# A nanobody interface with methylated-DNA–protein-cysteine methyltransferase

The target is methylated-DNA–protein-cysteine methyltransferase, from a family associated with the repair of alkylated DNA. The site spans several helices and their connecting loops, mixing hydrophobic patches with polar and charged groups.

Target sequence: MTKFTEDVLEIIKMIPSGKVMTYGQIAALANNPRGARQVSRILHSMSGKHNLPWHRVINSKGTISLTGEPGYIQAEMLSGEGIDVINKKIDLKKHLYKFD

Starting nanobody: EVQLVESGGRLVRTGGSLRLSCAASGRTFSVLVMGWFRQAPGKEREVVAAIQGNGARTWHADFVKGRFTISRDNAKNTVYLQMNSLKPEDTAVYYCAAMQFSDSGDDAEFYWGQGTQVTVSS

Predicted structure:
């Protein structure tokens, strides 16, 4: 497993309930700021095995990219954590998790 | 490929209780979410409850909160829906579903069971 993949997994695991992060934010924190697609692929392949809070990862527009019922489930999981989701959109100013 | 088999649907009286079961088999290691949906005649299918693949987090729709509880037995790869305080408006076909990311990596899909009928009489 690469260093980038290990860092991405660790960052995703640390996202607290009630907060979200973007793919690009995670990529930048893992020292590859152009690696947002690679973050998406890691999330896709490893969320089940590593029990990742995959529902807390969204795109830079603050939207849920999954279509249909999967997208609805992600929205409901986030709402259950106190995040306001309106038409698959989340206010990043309110809910983005910031690593300082 | 995940196969899902529901059981437990039957006729019950208003105020009664019922437990639905869904056994999962096949490639279950990549399942992200399992859930229960329902579809009444002439209505769109709606999500009732969902549970993360490992059982750590659950979600319930507002219209069933306090009455229905989703749970999972990881050793048996089985998901349950405990249904209490049943009402005639709960009458529907209940479907078990499992969610995985698509092979393309850009989206996710649900795999569906055959459905089990729940009928609540007045």
């Amino acid at each position: 497993m690469t260093k980038f993949t290990e860092d991405v997994l660790e960052i995703i695991k640390m996202i607290p309930s009630g907060k979200v992060m973007t793919y690009g934010q995670i990529a930048a924190l893992a020292n590859n700021p152009r690696g947002a697609r690679q973050v998406s692929r890691i999330l896709h392949s490893m969320s089940g095995k590593h029990n990742l809070p995959w529902h807390r990862v969204i795109n830079s527009k603050g939207t849920i990219s999954l279509t249909g019922e999967p997208g609805y489930i992600q929205a409901e999981m986030l709402s259950g954590e106190g995040i306001d989701v309106i038409n698959k959109k989340i206010d990043l100013k309110k809910h983005l998790y910031k690593f300082d | 490929e995940v196969q899902l088999v529901e059981s437990g649907g039957r006729l019950v009286r208003t105020g009664g209780s019922l437990r639905l079961s869904c056994a999962a088999s096949g490639r279950t290691f990549s399942v992200l979410v399992m859930g229960w949906f329902r579809q009444a005649p002439g209505k769109e299918r709606e999500v009732v409850a969902a549970i993360q693949g490992n059982g750590a987090r659950t979600w319930h729709a507002d219209f069933v909160k306090g009455r229905f509880t989703i749970s999972r037995d990881n050793a048996k790869n089985t998901v349950y829906l405990q249904m209490n305080s049943l009402k005639p408006e709960d009458t529907a076909v209940y479907y078990c579903a499992a969610m995985q990311f698509s092979d393309s990596g850009d989206d996710a899909e649900f795999y569906w069971g055959q459905g089990t009928q729940v009928t609540v009489s007045s």

Numbering is sequential along each chain and follows no antibody scheme. At the start, the binder's CDR1 loop lies against target W54, CDR2 reaches target N51 and E76, and CDR3 extends from target H44 to P70. Framework side chains cover target E69, Y72 and I73.

All structures and outcomes here are computed predictions; no binding has been measured. Each round edits the best design so far, called the incumbent.

## The base of CDR3 and its surroundings

Round 1. With L32Y/R57Q/F110Y in place, the target is predicted to be engaged worse than by the incumbent, the starting design. Binder L32 originally rests on target S47 and W54, binder R57 sits near the like-charged target R56, and binder F110 covers target E69, P70 and I73. The variant cannot be placed reliably, and no single edit can be blamed.

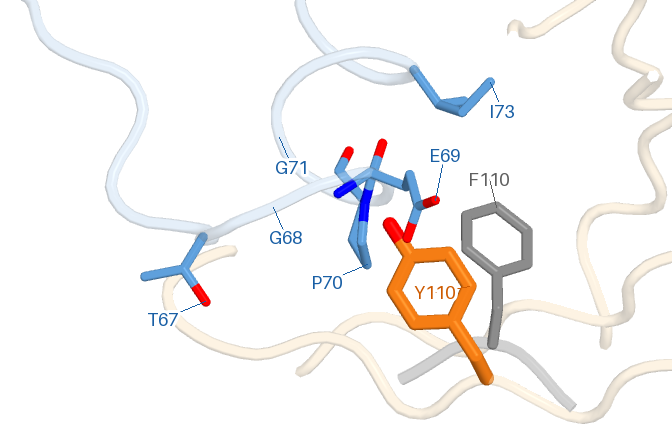
F110Y overlaid on the earlier pose near target E69, P70 and I73, with the old side chain gray, the new one orange and target residues blue. Only one of the repeated predictions is pictured each time, with dashes for its possible hydrogen bonds; the text follows the consensus of the predictions, so the two can differ.

Round 2. The F110H variant looks, in the model, like a worse binder than the incumbent. Its binding geometry is uncertain. Histidine keeps a ring at this CDR3 position but adds polarity, which probably suits the nonpolar surfaces of target P70 and I73 poorly.

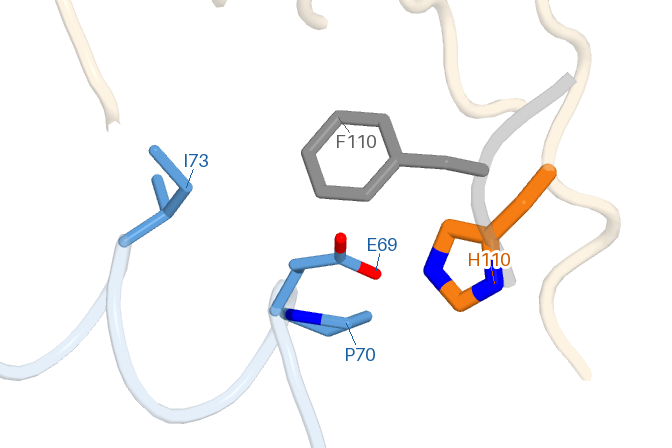
F110H overlaid on the earlier pose beside target E69, P70 and I73.

Round 3. The binder bearing W59R/M99F/A108W is expected to engage the target less tightly than the incumbent does. In the incumbent, W59 hydrogen-bonds to target E76, M99 meets target W54 and P70, and A108 fits against target L66 and P70. No dependable pose emerges for the variant. Crowding in CDR3 and loss of the CDR2 tryptophan are both plausible causes.

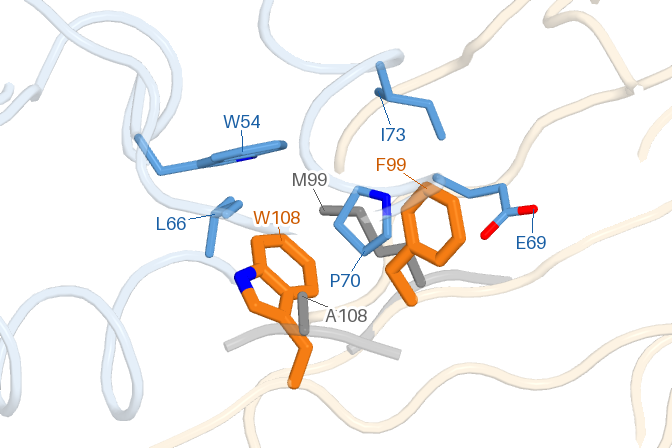
A108W and M99F with target W54, L66, P70 and I73.

Round 4. For mutant F110L, predicted target binding is enhanced. Leucine keeps the phenylalanine's contacts with target E69, P70 and I73. Elsewhere, binder R45 gains a salt bridge to target E69, binder V33 reaches target M77, and binder Q52 hydrogen-bonds to the target L52 backbone. A smaller side chain that remains hydrophobic may let the surrounding surfaces settle together. F110L is carried forward.

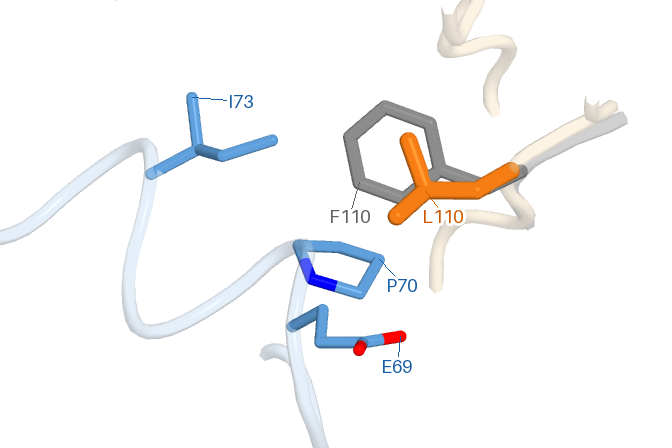
F110L beside target E69, P70 and I73.

## The middle of CDR3 and the other loops

Round 5. D107T leaves the binder's modelled hold on the target as it was. The CDR3 aspartate hydrogen-bonds to the side chain and backbone of target T67, whereas threonine finds no lasting partner. Those bonds apparently add little, perhaps because water competes for the same groups. The incumbent stays.

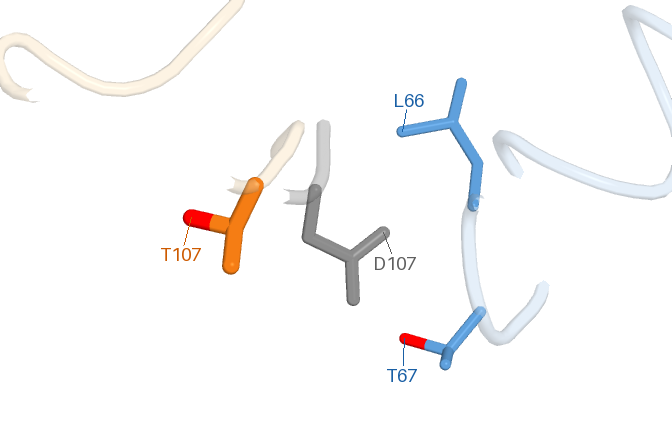
D107T near target L66 and T67.

Round 6. F101W yields a binder predicted to grip the target just as firmly as the incumbent. Tryptophan preserves this CDR3 position's packing against target H44 and W54 and extends to target L66. There seems to be room for a larger aromatic ring but no reward for it, and the edit is not kept.

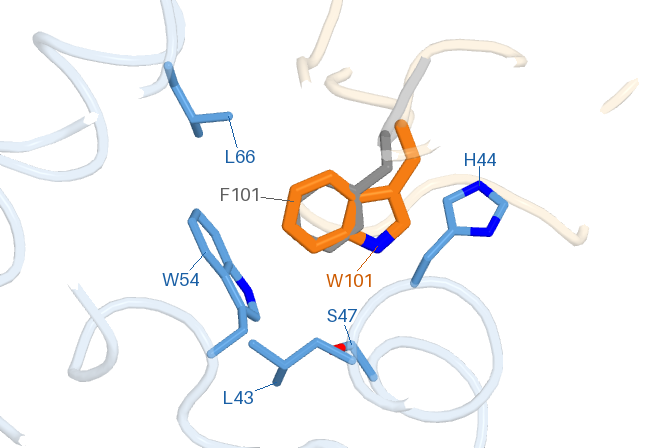
F101W among target H44, W54 and L66.

Round 7. With R57S/F101M/L110Q in place, computed engagement of the target is far worse than by the incumbent. No reliable complex results. The edits remove an arginine lying against target P53, a ring against target H44 and W54, and a leucine over target P70 and I73. Lost hydrophobic packing is a likely cause, though the contributions cannot be separated.

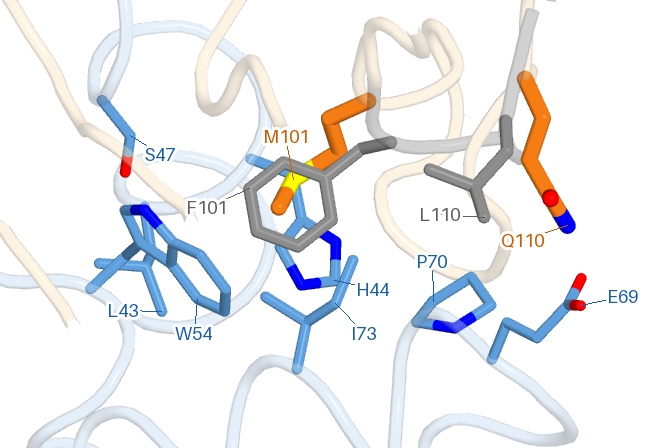
F101M and L110Q overlaid on the earlier pose, with target H44, W54, P70 and I73.

Round 8. The V33M/Q52N/N54S variant looks like a much worse binder than the incumbent in the prediction. Beforehand, binder V33 touches target W54 and M77, while binder Q52 and N54 hydrogen-bond to the target's L52 backbone and N51, respectively. Afterwards the pose is uncertain. The shorter CDR2 side chains may fall short of their partners, or methionine may crowd CDR1.

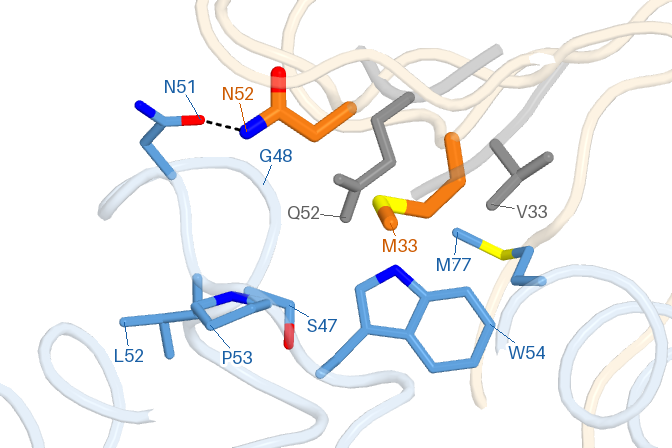
Q52N and V33M with target N51, L52, W54 and M77.

Round 9. The binder bearing G105P is predicted to engage the target more tightly than the incumbent does. Glycine's backbone hydrogen bond to target H44 disappears, and proline only grazes target S40 and H44. Binder V33 shifts from target W54 and M77 to I73, while binder V47 gains packing against target Y72 and I73. Proline's own contacts do not explain the gain; its restricted backbone may hold CDR3 in a useful shape. G105P joins the incumbent.

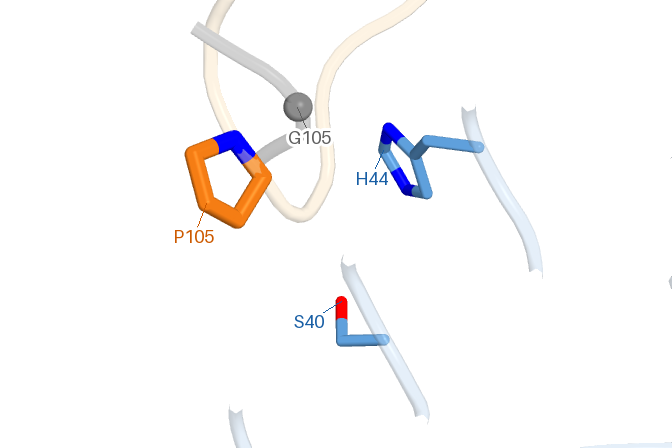
G105P near target S40 and H44.

## The patch around target W54

Round 10. For mutant L32F, computed target binding is greatly diminished. The CDR1 leucine fits against target S47 and W54, but with phenylalanine the binder has no well-defined placement. Both residues are hydrophobic, so the ring's bulk or shape is the likelier problem, consistent with the tyrosine-containing variant of round 1.

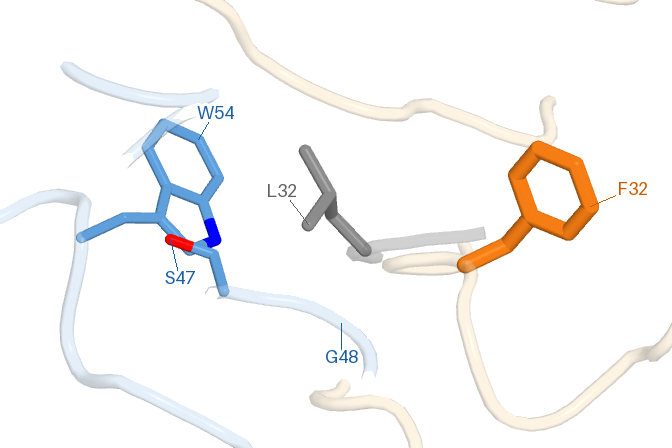
L32F overlaid on the earlier pose beside target S47, G48 and W54.

Round 11. F101L leaves the predicted hold on the target much looser than the incumbent's. Phenylalanine contacts target L43, H44, S47 and W54, of which leucine retains only H44. The salt bridge from binder R45 to target E69 also disappears. Hydrophobicity alone seems insufficient where a broad, flat ring can span the patch.

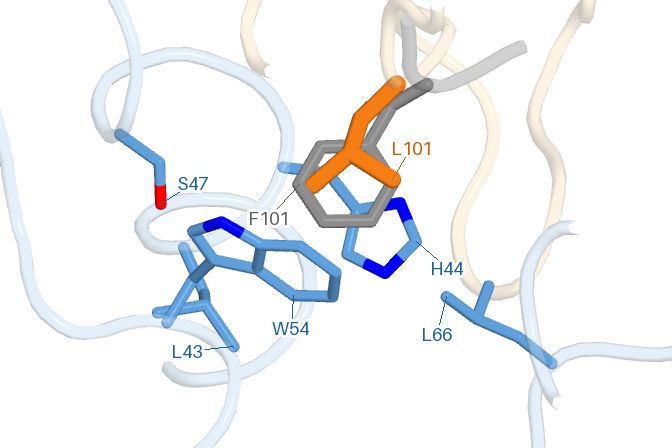
F101L among target L43, H44, S47 and W54.

Round 12. F101Q yields a binder expected to grip the target far less firmly than the incumbent. The same ring gives way to a flexible, polar amide, and the binding arrangement becomes uncertain. Glutamine probably replaces little of the packing and is costly to remove from water.

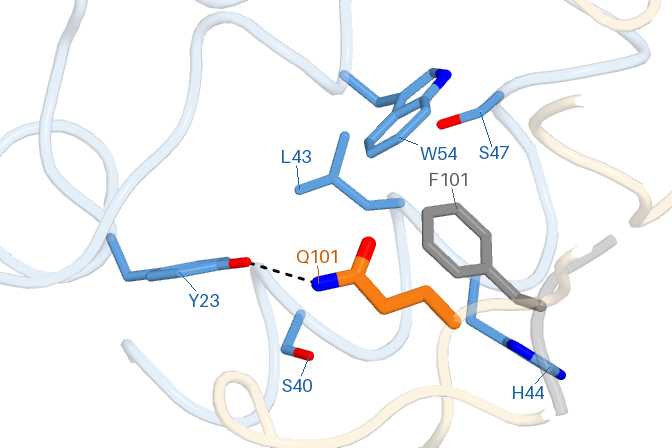
F101Q with target L43, H44, S47 and W54.

Round 13. With L32I/G53W/D107T in place, the target is predicted to be engaged better than by the incumbent. Binder I32 keeps contact with target W54 but not S47. Binder position 53 has no persistent partner before or after, and position 107 still only brushes target H44, L66 and T67. Nearby, binder D106 gains a backbone-to-backbone hydrogen bond with target T67.

The edited residues' contacts offer no clear explanation, so the effect may run through loop shape. D107T alone is neutral on the earlier incumbent of round 5, and no edit can be singled out here. All three are carried forward.

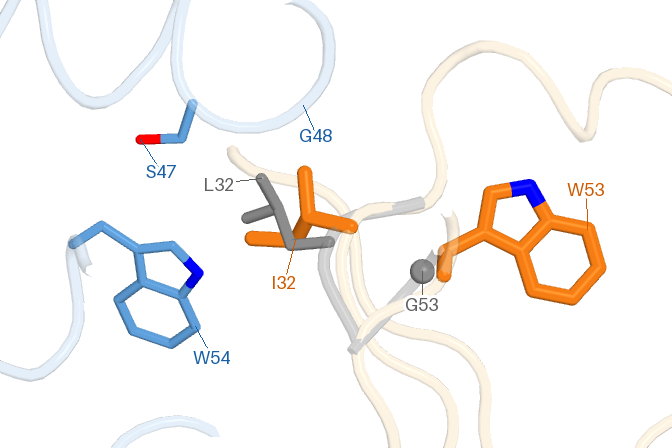
L32I and G53W, with target S47, G48 and W54.

Round 14. The F101V variant looks, as modelled, like a far worse binder than the incumbent. The phenylalanine now lies against target H44, W54 and L66, and the valine variant lacks a trustworthy pose. A short, branched side chain probably cannot bridge these residues. Among the replacements tried here, only aromatic tryptophan preserves predicted binding.

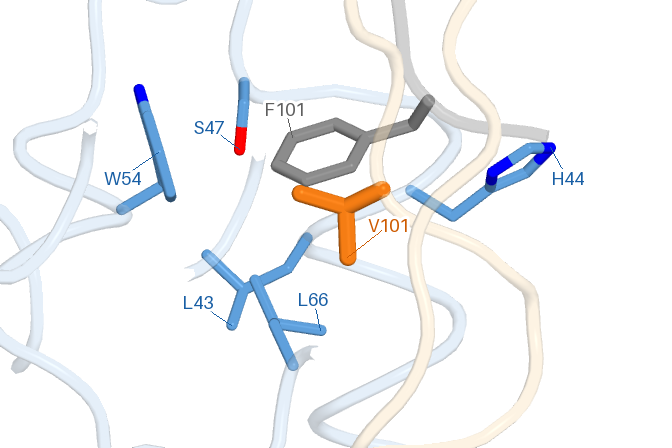
F101V among target H44, W54 and L66.

## The CDR2 edge and the face of CDR3

Round 15. The binder bearing R57L/S102G/T107S is computed to engage the target much less tightly than the incumbent does. Binder R57 hydrogen-bonds to the target N51 backbone, whereas leucine merely skims target H55 and R56. Binder position 102 loses its backbone hydrogen bond to target H44, and position 107 remains marginal. Any relief of repulsion from target R56 appears outweighed, perhaps by lost bonds or a more flexible CDR3.

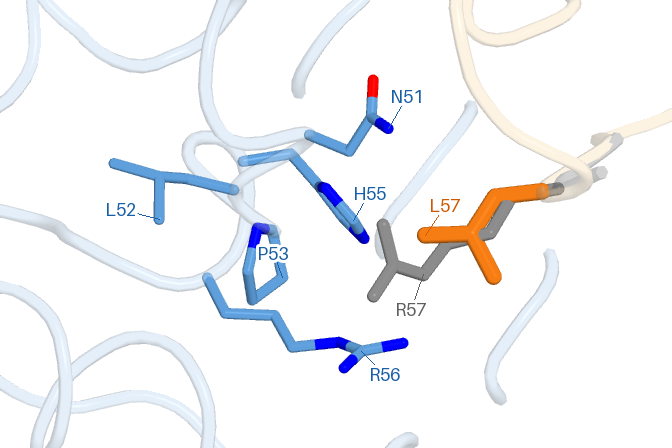
R57L near target N51, H55 and R56.

Round 16. For mutant Q52S, predicted target binding is diminished. In the incumbent, this CDR2 glutamine hydrogen-bonds to the backbone of target N51. Serine makes no sustained contact, and the backbone bond from binder N54 to target N51 goes too. Polarity is evidently not enough; the position seems to need glutamine's reach.

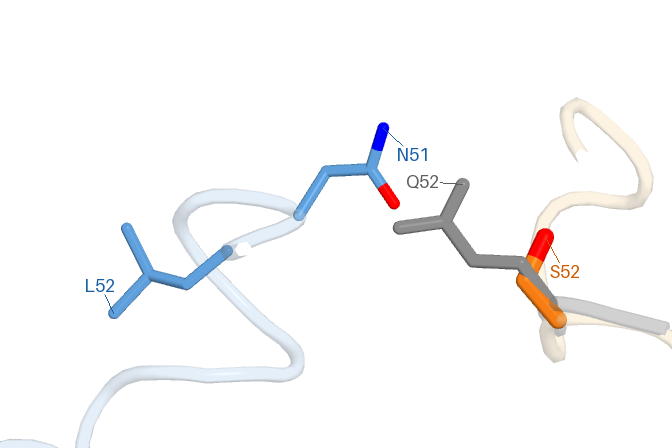
Q52S beside target N51 and L52.

Round 17. R57P/M99F/D106Y leaves the expected hold on the target about as it was. Binder P57 gives up arginine's bond to the target N51 backbone. Binder F99 keeps methionine's contacts with target W54 and P70 and adds target L66 and I73. Binder Y106 spreads over target Y23, R37, S40 and S65, where aspartate meets target S65 and T67. Broader contact brings no net gain, possibly because benefits and costs cancel, and the incumbent stays.

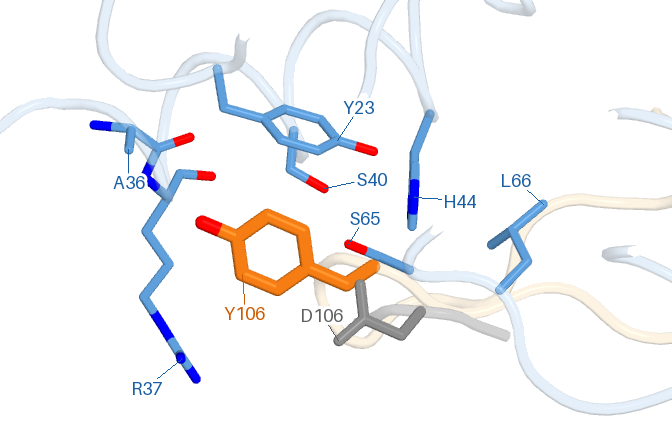
D106Y among target Y23, R37, S40 and S65.

Round 18. M99V yields a binder predicted to grip the target much less firmly than the incumbent. Methionine stretches between target W54 and P70, while valine loses W54 and scarcely reaches target P70 and I73. Binder L110 also loses contact with target I73. This CDR3 position probably needs length to fill the space between the patches.

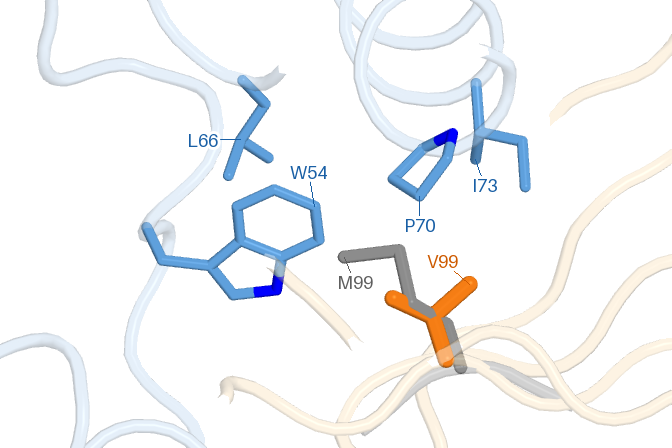
M99V with target W54, L66, P70 and I73.

Round 19. With D106Y in place, modelled engagement of the target is better than by the incumbent. Aspartate's hydrogen bonds to target S65 and T67 give way to packing against target Y23, S40 and S65. The tyrosine hydroxyl bonds to the target R37 backbone, and the tyrosine's backbone bonds to target S40 and H44. Binder S104 also gains a backbone bond to target H44.

A ring with a polar tip seems well suited to this mixed surface. Its benefit alone suggests that R57P, M99F or their combination offsets it in round 17. D106Y is kept.

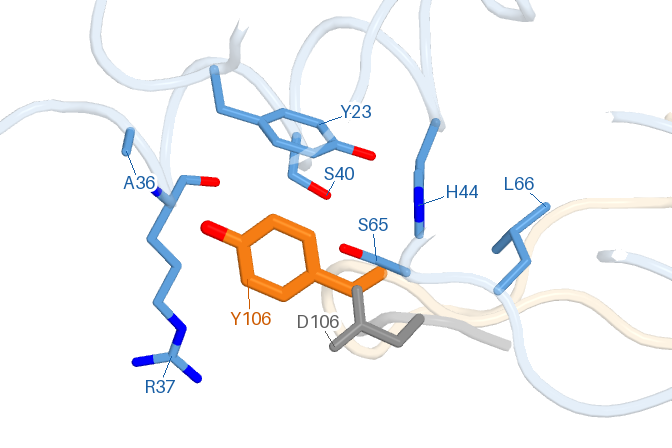
D106Y with target Y23, R37, S40, H44 and S65.

## The whole interface

The best design overall is that of round 19, carrying L32I/G53W/G105P/D106Y/D107T/F110L. It is predicted to bind far better than the starting nanobody, and its interface is modelled with confidence.

Final nanobody: EVQLVESGGRLVRTGGSLRLSCAASGRTFSVIVMGWFRQAPGKEREVVAAIQWNGARTWHADFVKGRFTISRDNAKNTVYLQMNSLKPEDTAVYYCAAMQFSDSPYTAELYWGQGTQVTVSS

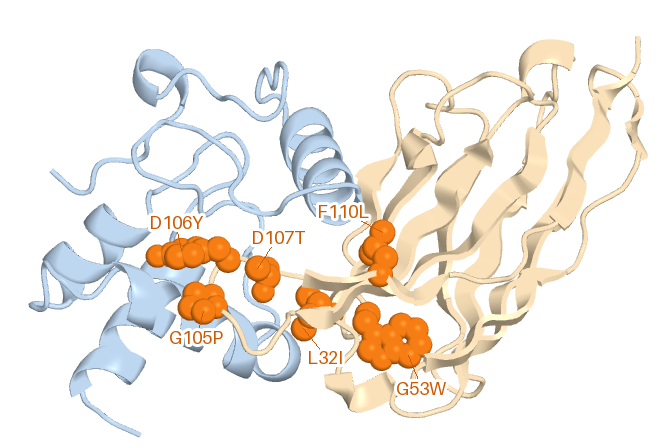
The final complex, with the target pale blue, the binder pale orange and side chains that differ from the start as orange spheres.

The predictions favor a hydrophobic centre whose side chains are matched in shape to the target. Around target W54, that means an aromatic ring at binder position 101, a long side chain such as methionine at 99, and leucine or isoleucine at 32. Over target P70 and I73 they favor leucine at binder position 110, accompanied by framework packing and a salt bridge from binder R45 to target E69.

Around this centre, they favor proline at binder position 105 and tyrosine at 106, with the CDR3 backbone hydrogen-bonding to target H44. Glutamine is preferred to serine at binder position 52, although it has no steady contact in the final complex. Binder W53 and T107 are compatible with the interface, but their individual benefit is unproven.

The predictions disfavor nonaromatic residues at binder position 101, shortening at 99 or 52, an aromatic ring at 32 and polar side chains at 110. They also caution against assuming that an added contact, or the removal of a like-charge pairing, will improve a design.